Fitting a nanobody to a helical patch on ClpS

Exposed methionines and branched hydrocarbon side chains pose an awkward problem for a binder. They offer greasy surface to bury but few directional bonds to hold a partner in place. The site considered here, on the ATP-dependent Clp protease adapter protein ClpS from an unclassified Symploca, mixed such residues with polar and acidic ones, which are costly to strip of water.

The target sequence was: MSVETIEKRSTARKHAPRYRVLLHNDDFNSMEYVVQVLISTVASLTQPEAVNIMMEAHISGIALVITCAQEHAEFYCETLKNNGLTSTMEPDE

The starting binder, a 113-residue nanobody, was: DVQLQASGGGSVQAGGSLRLSCVASQNISDLIFVGWYRQVPGSQRERVALIFQGKAYYAGSVEGRFTISRDNAKNSIYLQMNNLKPEDSAVYYCRAFRSESYWGQGTQVTVSS

The two are predicted to dock like this:
């Protein structure tokens, strides 16, 4: 096994995997409600940021909410879903 | 409160054109987005076109045929509809969003084969 190969494995073990929390388009909930849920769920989001996320989902069908550690991503994704929004998560490559 | 008055609907043969207008009761330059939506009986309103952060976005079914524009000096939003098809028949609603949505009263577009 080359030194380069060993170094790549060591680097991967030191780097915790991150996940992307995604919001999908929502034709049932008001835009105001979607913004309010985003702000209440992800405390680091400002109102302008939450508006931009909601608009991206509305326009493009999907938007990135946040990239974070897996445990936080799971909490955010489940909380968004429990409030009636459509959310998924995926590894950040 | 923003009040919106939509107009310009009517009947046209397939392949024809119409221009919808929407006049706002107050300055529209600080709205987060403006747009046009449409609805057929028994269906939800669907997005047709909107302007957000200075860029126009279109539903795939109308892209290349419809053009949204705004004139802030006239507090007006327009939808130029070219090469109209029977499936474009609907009530068209203008929409503006600031902290909540404001809707026009709708204008009927009917496209005959």
């Amino acid at each position: 096994m080359s030194v380069e190969t060993i170094e790549k494995r060591s680097t991967a073990r030191k780097h915790a995997p991150r996940y992307r929390v995604l919001l999908h388009n929502d034709d049932f909930n008001s835009m105001e409600y979607v913004v309010q849920v985003l702000i209440s769920t992800v405390a680091s989001l400002t109102q302008p940021e939450a508006v931009n996320i909601m608009m991206e989902a509305h326009i493009s069908g999907i938007a990135l909410v946040i990239t974070c550690a897996q445990e936080h991503a799971e909490f955010y994704c489940e909380t968004l879903k429990n409030n009636g929004l459509t959310s998924t998560m995926e590894p950040d490559e | 409160d923003v009040q919106l008055q939509a107009s310009g609907g009517g009947s046209v043969q397939a392949g024809g054109s119409l221009r919808l207008s929407c006049v706002a009761s107050q300055n529209i330059s600080d709205l987060i987005f403006v747009g046009w939506y449409r609805q057929v009986p028994g269906s939800q309103r669907e997005r047709v076109a909107l302007i957000f952060q200075g860029k126009a976005y279109y539903a795939g079914s109308v892209e290349g045929r419809f053009t949204i524009s705004r004139d802030n000096a006239k507090n007006s939003i327009y939808l130029q509809m070219n090469n109209l098809k029977p499936e474009d028949s609907a009530v068209y609603y203008c929409r503006a969003f600031r902290s909540e949505s404001y809707w026009g009263q709708g204008t009927q577009v009917t496209v005959s084969s």

The structures and binding effects below were all computed rather than measured, and are best read as plausible guesses. Numbering runs sequentially along each chain, with no antibody scheme, and residues belong to the binder unless marked as the target's.

The mostly helical site included hydrophobic target residues M31, V35, V51, M54, M55 and I59, polar N52 and H58, and acidic E32, E56 and, in a loop, D27. At the start, the binder's CDR1 loop set I32 against target V51 and F33 against target M31 and M55. In CDR2, L50, F52 and Y57 together covered target M55 and I59, while Q53 hydrogen-bonded to target N52. In CDR3, R95 and F97 met target M31, and E100 lay near the like charge of target E32. From the framework, Y37 hydrogen-bonded to target H58 and R47 to the backbone of target I59. Each new design was made from the best so far, called the working design.

Design 1. The F97E substitution severely compromised predicted affinity for the target. F97 had rested against target M31 and M54, and with glutamate there the nanobody could not be placed reliably. Flexible methionine side chains mould well to an aromatic face but offer a carboxylate little in return for lost water, which probably explained the result. The starting sequence remained the working design.

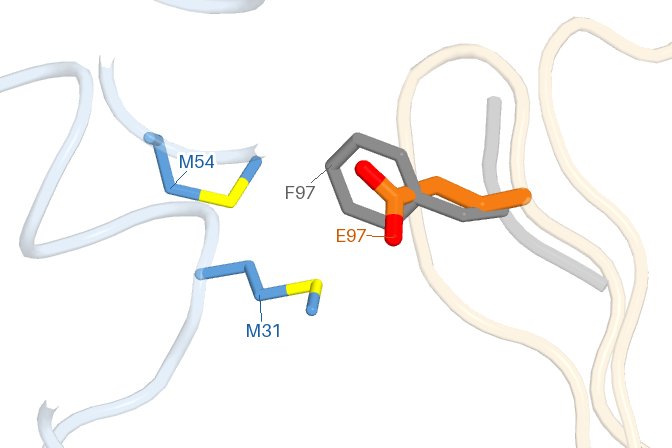
F97E is overlaid on the earlier pose beside target M31 and M54, with the old side chain gray, the new one orange and target residues blue. Only one of the repeated predictions is pictured each time, with dashes for its possible hydrogen bonds; some don't hold up in repeat predictions, and the text doesn't count them.

Design 2. Following F52W, the complex was predicted to be more stable. Phenylalanine at this CDR2 position had touched only target M55, whereas tryptophan kept that contact and reached target N52, E56 and I59. The broader indole apparently spanned neighbouring turns of the helix, and its partly polar character may have suited that mixed surface. As the only substitution, F52W earned the credit, and it was carried forward.

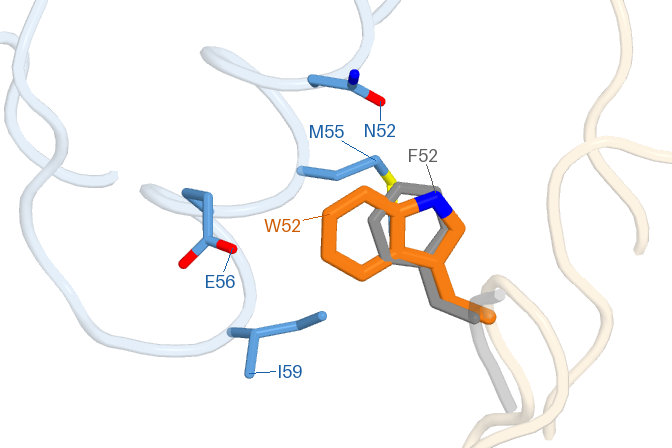
F52W is shown with target N52, M55, E56 and I59.

Design 3. The form carrying I32N, F33H, Y57D and S99Y was predicted to perform far worse than the working design. F33 had covered target M31 and M55, and Y57 had lain against target I59, while I32 and S99 only grazed target V51 and E32, respectively. No dependable binding geometry emerged. Making hydrophobic contacts more polar was a plausible cause, though no single substitution could be blamed, and all were dropped.

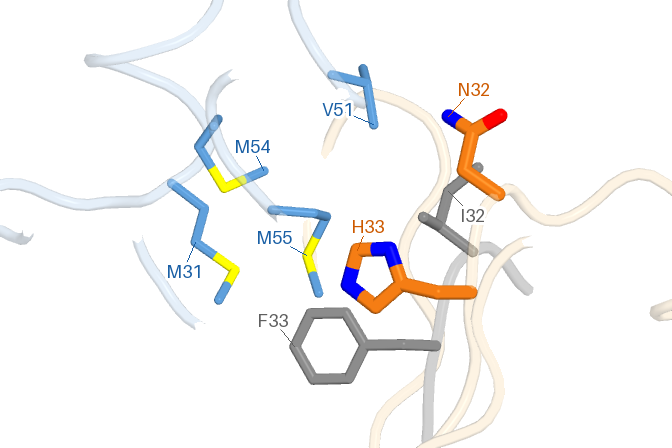
F33H and I32N are shown with target M31, V51, M54 and M55.

Design 4. Together, L50F, Y57Q and F97I sharply lowered expected affinity. L50 had sat against target M55 and I59, Y57 against target I59, and F97 against target M31 and M54. Their replacements' contacts were unknown because the complex was too uncertain. A ring at position 50 may have crowded the helix just as aromatic surface was removed elsewhere. The working design stayed as it was.

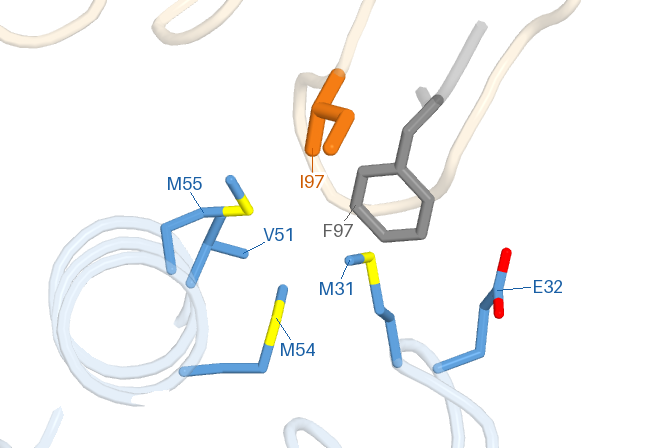
F97I appears beside target M31, E32, V51, M54 and M55.

Design 5. With L50A, R95Y and F97E, the modelled complex was far less stable. Alanine shortened the side chain that had met target M55 and I59, while the other substitutions replaced CDR3 partners of target M31, and no trustworthy arrangement was found. Since F97E had been very damaging alone, this rejected design said little about L50A or R95Y individually.

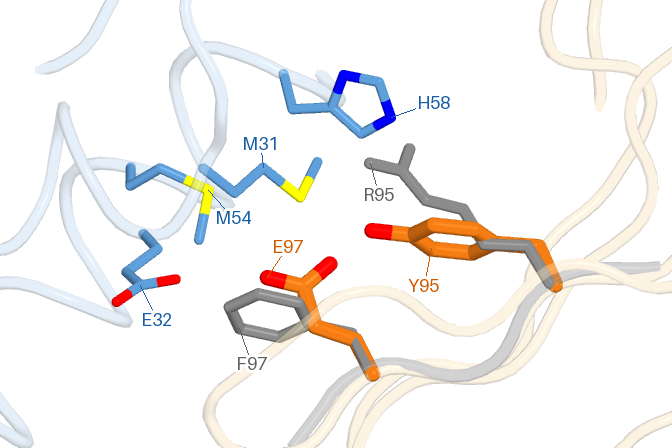
F97E and R95Y are overlaid on the earlier pose near target M31, E32, M54 and H58.

Design 6. The F33Y, L50P, F97L and S99K form fell far below the working design in predicted binding. F33, L50 and F97 had together covered target M31, M54, M55 and I59, and the variant had no well-defined position on that patch. Proline may have distorted the strand at position 50, and leucine lacked the flat face of F97. Any attraction between K99 and target E32 was evidently not enough, and nothing was kept.

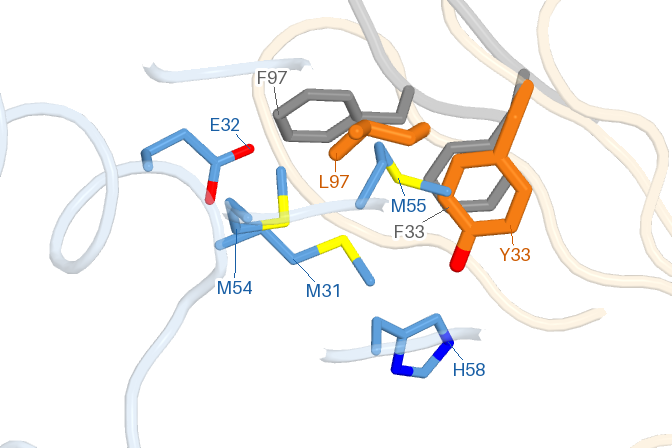
F97L and F33Y are shown with target M31, E32, M54, M55 and H58.

Design 7. The substitutions D30S, L31F, A56P and F97W boosted predicted affinity. W97 retained the contacts of F97 with target M31 and M54 and added target E32 and V51. Nearby, E100 now packed against target E32 without the close approach of their charges, and the backbone of S101 hydrogen-bonded to the same target residue. Positions 30, 31 and 56 made no lasting contact before or after. F97W was thus the likeliest contributor, although the others could have shaped the loops. All four entered the working design.

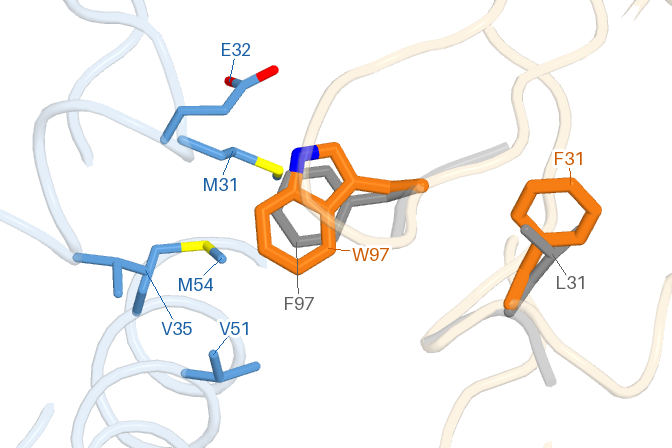
F97W and L31F are shown with target M31, E32, V35, V51 and M54.

Design 8. After L50I, E100L and S101W, the computed complex was much less stable. L50 had contacted target M55 and I59, and E100 and S101 had both engaged target E32, but the variant's placement was unresolved. Isoleucine branches closer to the backbone than leucine and may have fitted poorly, or the large greasy groups may have been poor neighbours for the target's carboxylate. The set was discarded.

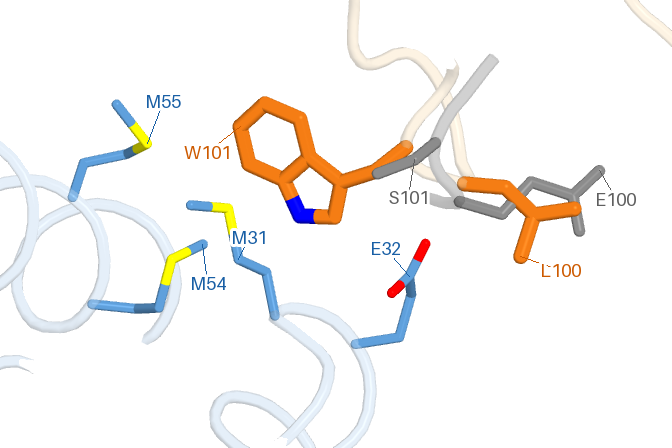
S101W and E100L appear with target M31, E32, M54 and M55.

Design 9. The V34M, W52Y, K55R and W97F form was predicted to perform worse than the working design. Y52 kept target M55 and I59 and hydrogen-bonded to target N52, but lost target E56. F97 gave up target E32 and V51, and the like-charge approach of E100 to target E32 returned. Framework Q44 also lost a hydrogen bond to the backbone of target D27, though I32 gained packing against target V51. Positions 34 and 55 had no persistent contact, so the smaller rings were the likeliest cause. Both tryptophans stayed in the unchanged working design.

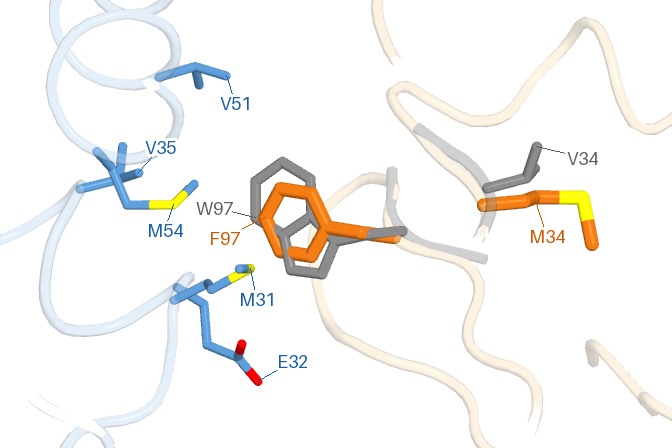
W97F and V34M are shown with target M31, E32, V35, V51 and M54.

Design 10. The S99G substitution left predicted affinity about the same. Serine and glycine alike only brushed target E32 from CDR3. Elsewhere, I32 settled against target V51 and E100 ceased to pack against target E32. The serine side chain seemed to contribute little, and without a gain the substitution was not adopted here.

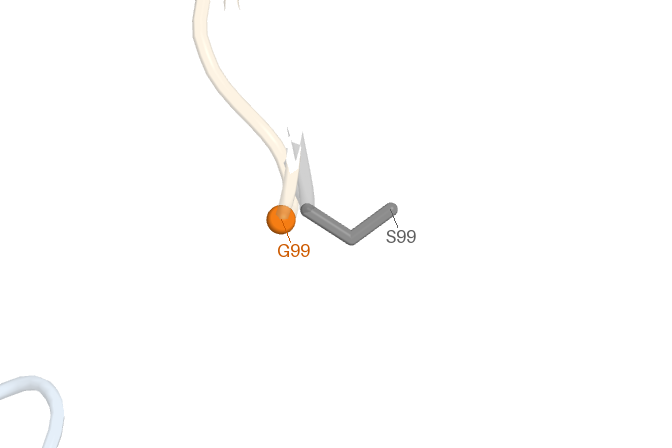
S99G is shown with no target residue close enough to be drawn.

Design 11. Following I32Y, Y57L and W97Y, the complex was predicted to be far less stable. Y32 packed against target V51, L57 still met target I59, and S101 gained a hydrogen bond to target E32. However, Y97 lost target M31 while keeping target E32, V51 and M54. In the framework, Y37 stopped packing against target H58, and Q44 and R47 lost their bonds to the backbone of target D27 and I59. These scattered losses suggested that the whole nanobody had shifted, and the design was set aside.

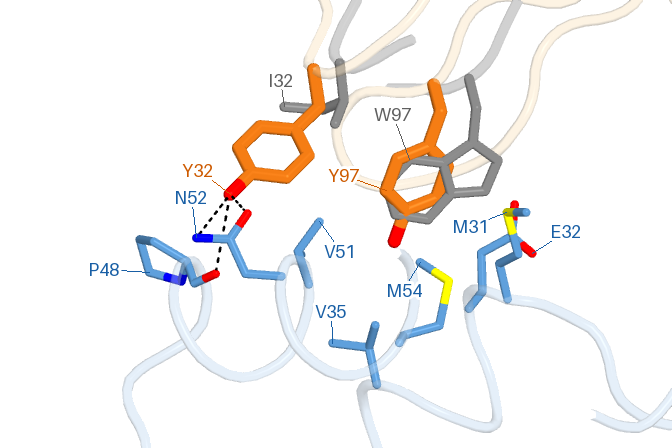
W97Y and I32Y are shown with target M31, E32, V35, P48, V51, N52 and M54.

Design 12. The I32V form was predicted to perform on a par with the working design. Both side chains made only glancing contact with target V51, so removing one carbon at this edge of CDR1 probably changed little buried surface. The working design was unchanged.

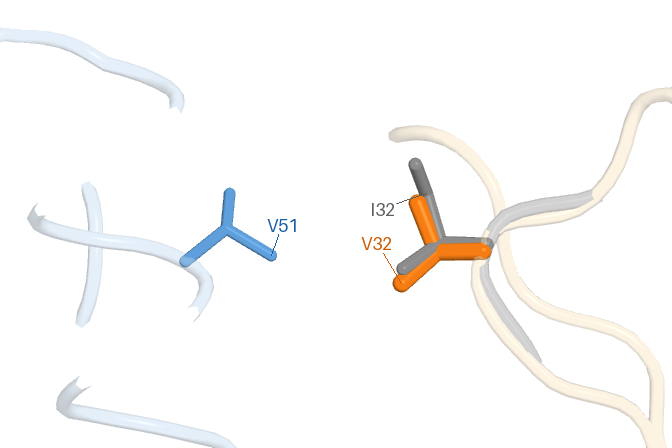
I32V is shown beside target V51.

Design 13. Combining I32V, S99G and S101E raised expected affinity. V32 and G99 still only skimmed target V51 and E32, respectively. E101 made no consistent contact, giving up the backbone hydrogen bond from S101 to target E32. The packing of E100 against target E32 and the Q44 bond to target D27 also disappeared, so the contacts did not explain the gain. Because I32V and S99G had each been neutral alone, either S101E or the combination was presumably responsible. All three were carried forward.

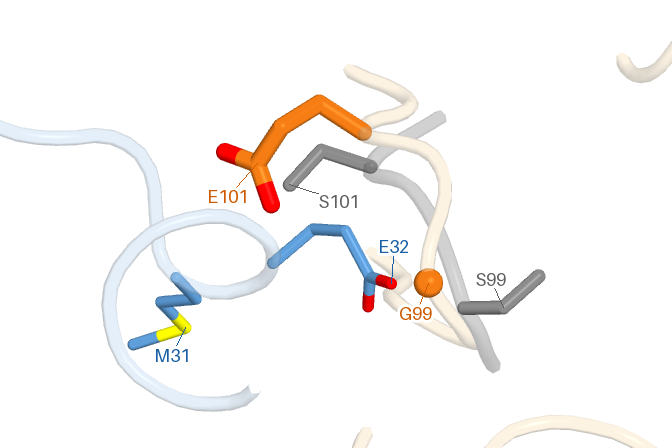
S101E and S99G appear with target M31 and E32.

Design 14. With W52F, Q53T, R95D and G99F, the modelled complex lost much of its stability. W52 had stretched from target N52 to I59, Q53 had hydrogen-bonded to target N52, and R95 had leaned on target M31. No credible binding mode remained. Reversing the favourable F52W probably hurt, but its share could not be separated from the shorter residue at 53, the reversed charge at 95 or the bulk at 99. None was retained.

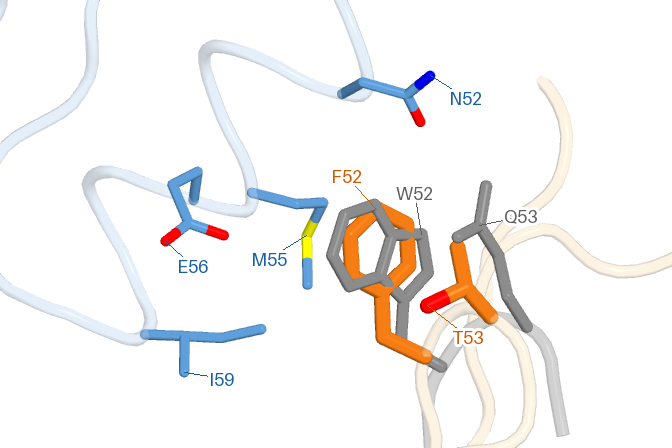
W52F and Q53T are shown with target N52, M55, E56 and I59.

Design 15. The R95D form was computed to bind far worse than the working design. Arginine had packed against target M31, whereas aspartate made no sustained contact. Y37 also lost its packing against target H58, and R47 its bond to the backbone of target I59. Arginine offers a long chain and a flat, positive end, so a short acid may have both left a gap and disagreed with the site's negative charge. R95 was kept.

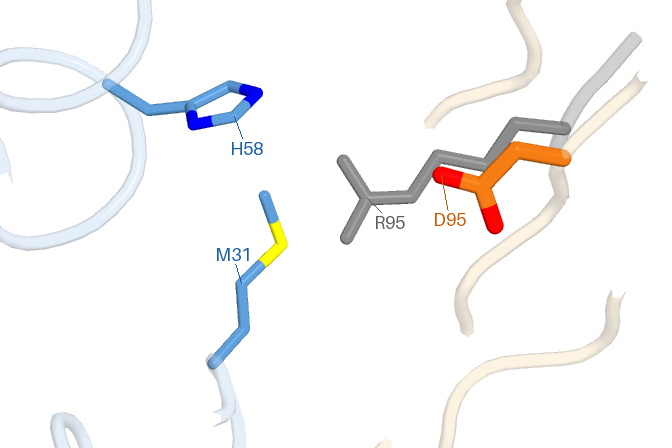
R95D is shown with target M31 and H58.

Design 16. The substitutions V32I, F33I, L50Y and Y57R greatly weakened predicted affinity. F33, L50 and Y57 had formed a hydrophobic cover over target M31, M55 and I59, and the variant could not be positioned with any certainty. Exchanging valine and isoleucine at 32 had mattered little earlier. That cast suspicion on the lost ring at 33, the larger residue at 50 and the charge at 57. The working design stood.

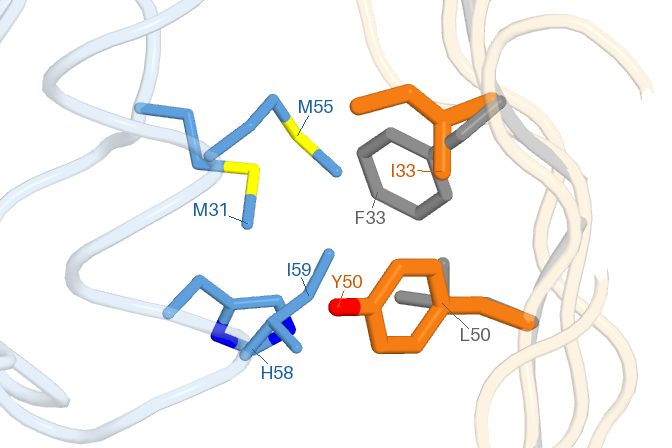
L50Y and F33I are overlaid on the earlier pose near target M31, M55, H58 and I59.

Design 17. After V32R, R95K and G99A, the complex was expected to be far less stable. K95 still touched target M31, R32 packed against target V51, and A99 remained marginal. W52 traded target N52 for target V51, Q53 lost its hydrogen bond to target N52, and E101 gained one to the backbone of target M31. CDR2 seemed to have slipped, though the contacts only partly explained so large a drop. Keeping a positive charge at 95 did not protect this combination, which was rejected.

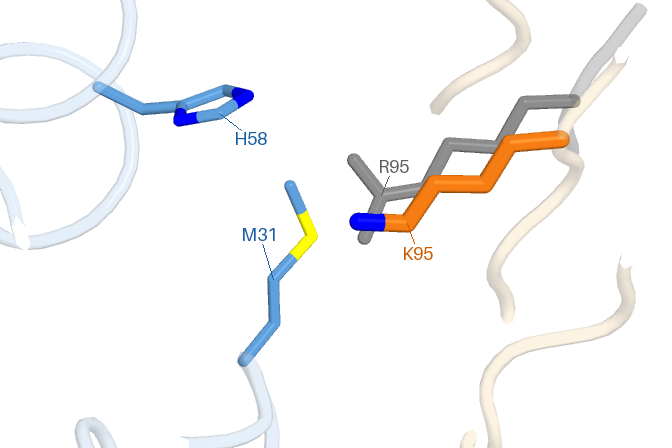
R95K appears beside target M31 and H58.

Design 18. The F33Y, R95S and G99N form was predicted to perform far worse than the working design. F33 and R95 had both pressed against target M31, with F33 also reaching target M55, and no reliable complex resulted once they changed. Serine, like aspartate, may have been too short at 95, and the added hydroxyl at 33 may have lacked a good partner among the methionines. These substitutions were dropped.

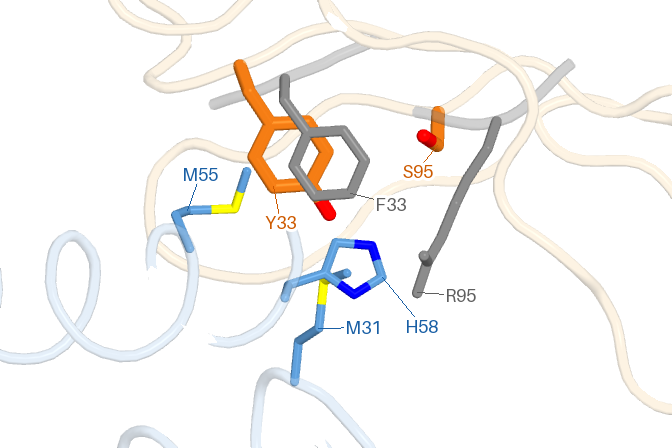
F33Y and R95S are shown with target M31, M55 and H58.

Design 13 was the best overall, with far better predicted binding than the start and a confidently modelled interface. It carried D30S, L31F, I32V, F52W, A56P, F97W, S99G and S101E.

Its sequence was: DVQLQASGGGSVQAGGSLRLSCVASQNISSFVFVGWYRQVPGSQRERVALIWQGKPYYAGSVEGRFTISRDNAKNSIYLQMNNLKPEDSAVYYCRAWRGEEYWGQGTQVTVSS

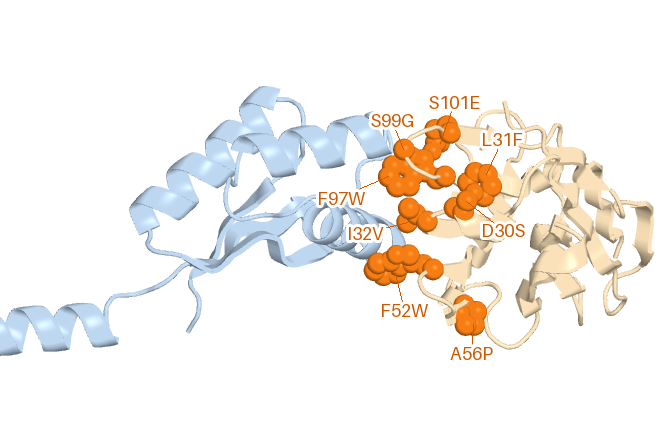
The whole final complex is shown with the target pale blue, the binder pale orange and side chains that differ from the start as orange spheres.

For this target, the predictions favoured broad aromatic faces over the methionine-rich helices: tryptophan at binder position 52, across target N52, M55, E56 and I59, and at 97, across target M31, E32, V51 and M54. The first gain was isolated, while the second was inferred from combined substitutions. They also favoured keeping the long arginine at 95 against target M31. F33, L50 and Y57 completed the hydrophobic cover, and every design that altered them fared far worse, although always with other substitutions present. Hydrogen bonds from Q53 to target N52, Y37 to target H58 and R47 to the backbone of target I59 plausibly set the orientation. At the margins, valine or isoleucine served at 32, serine or glycine at 99, and glutamate was accommodated at 101. The predictions argued against acids at 95 or 97, smaller rings in place of the tryptophans and, less directly, added polarity or altered shape at 33, 50 and 57.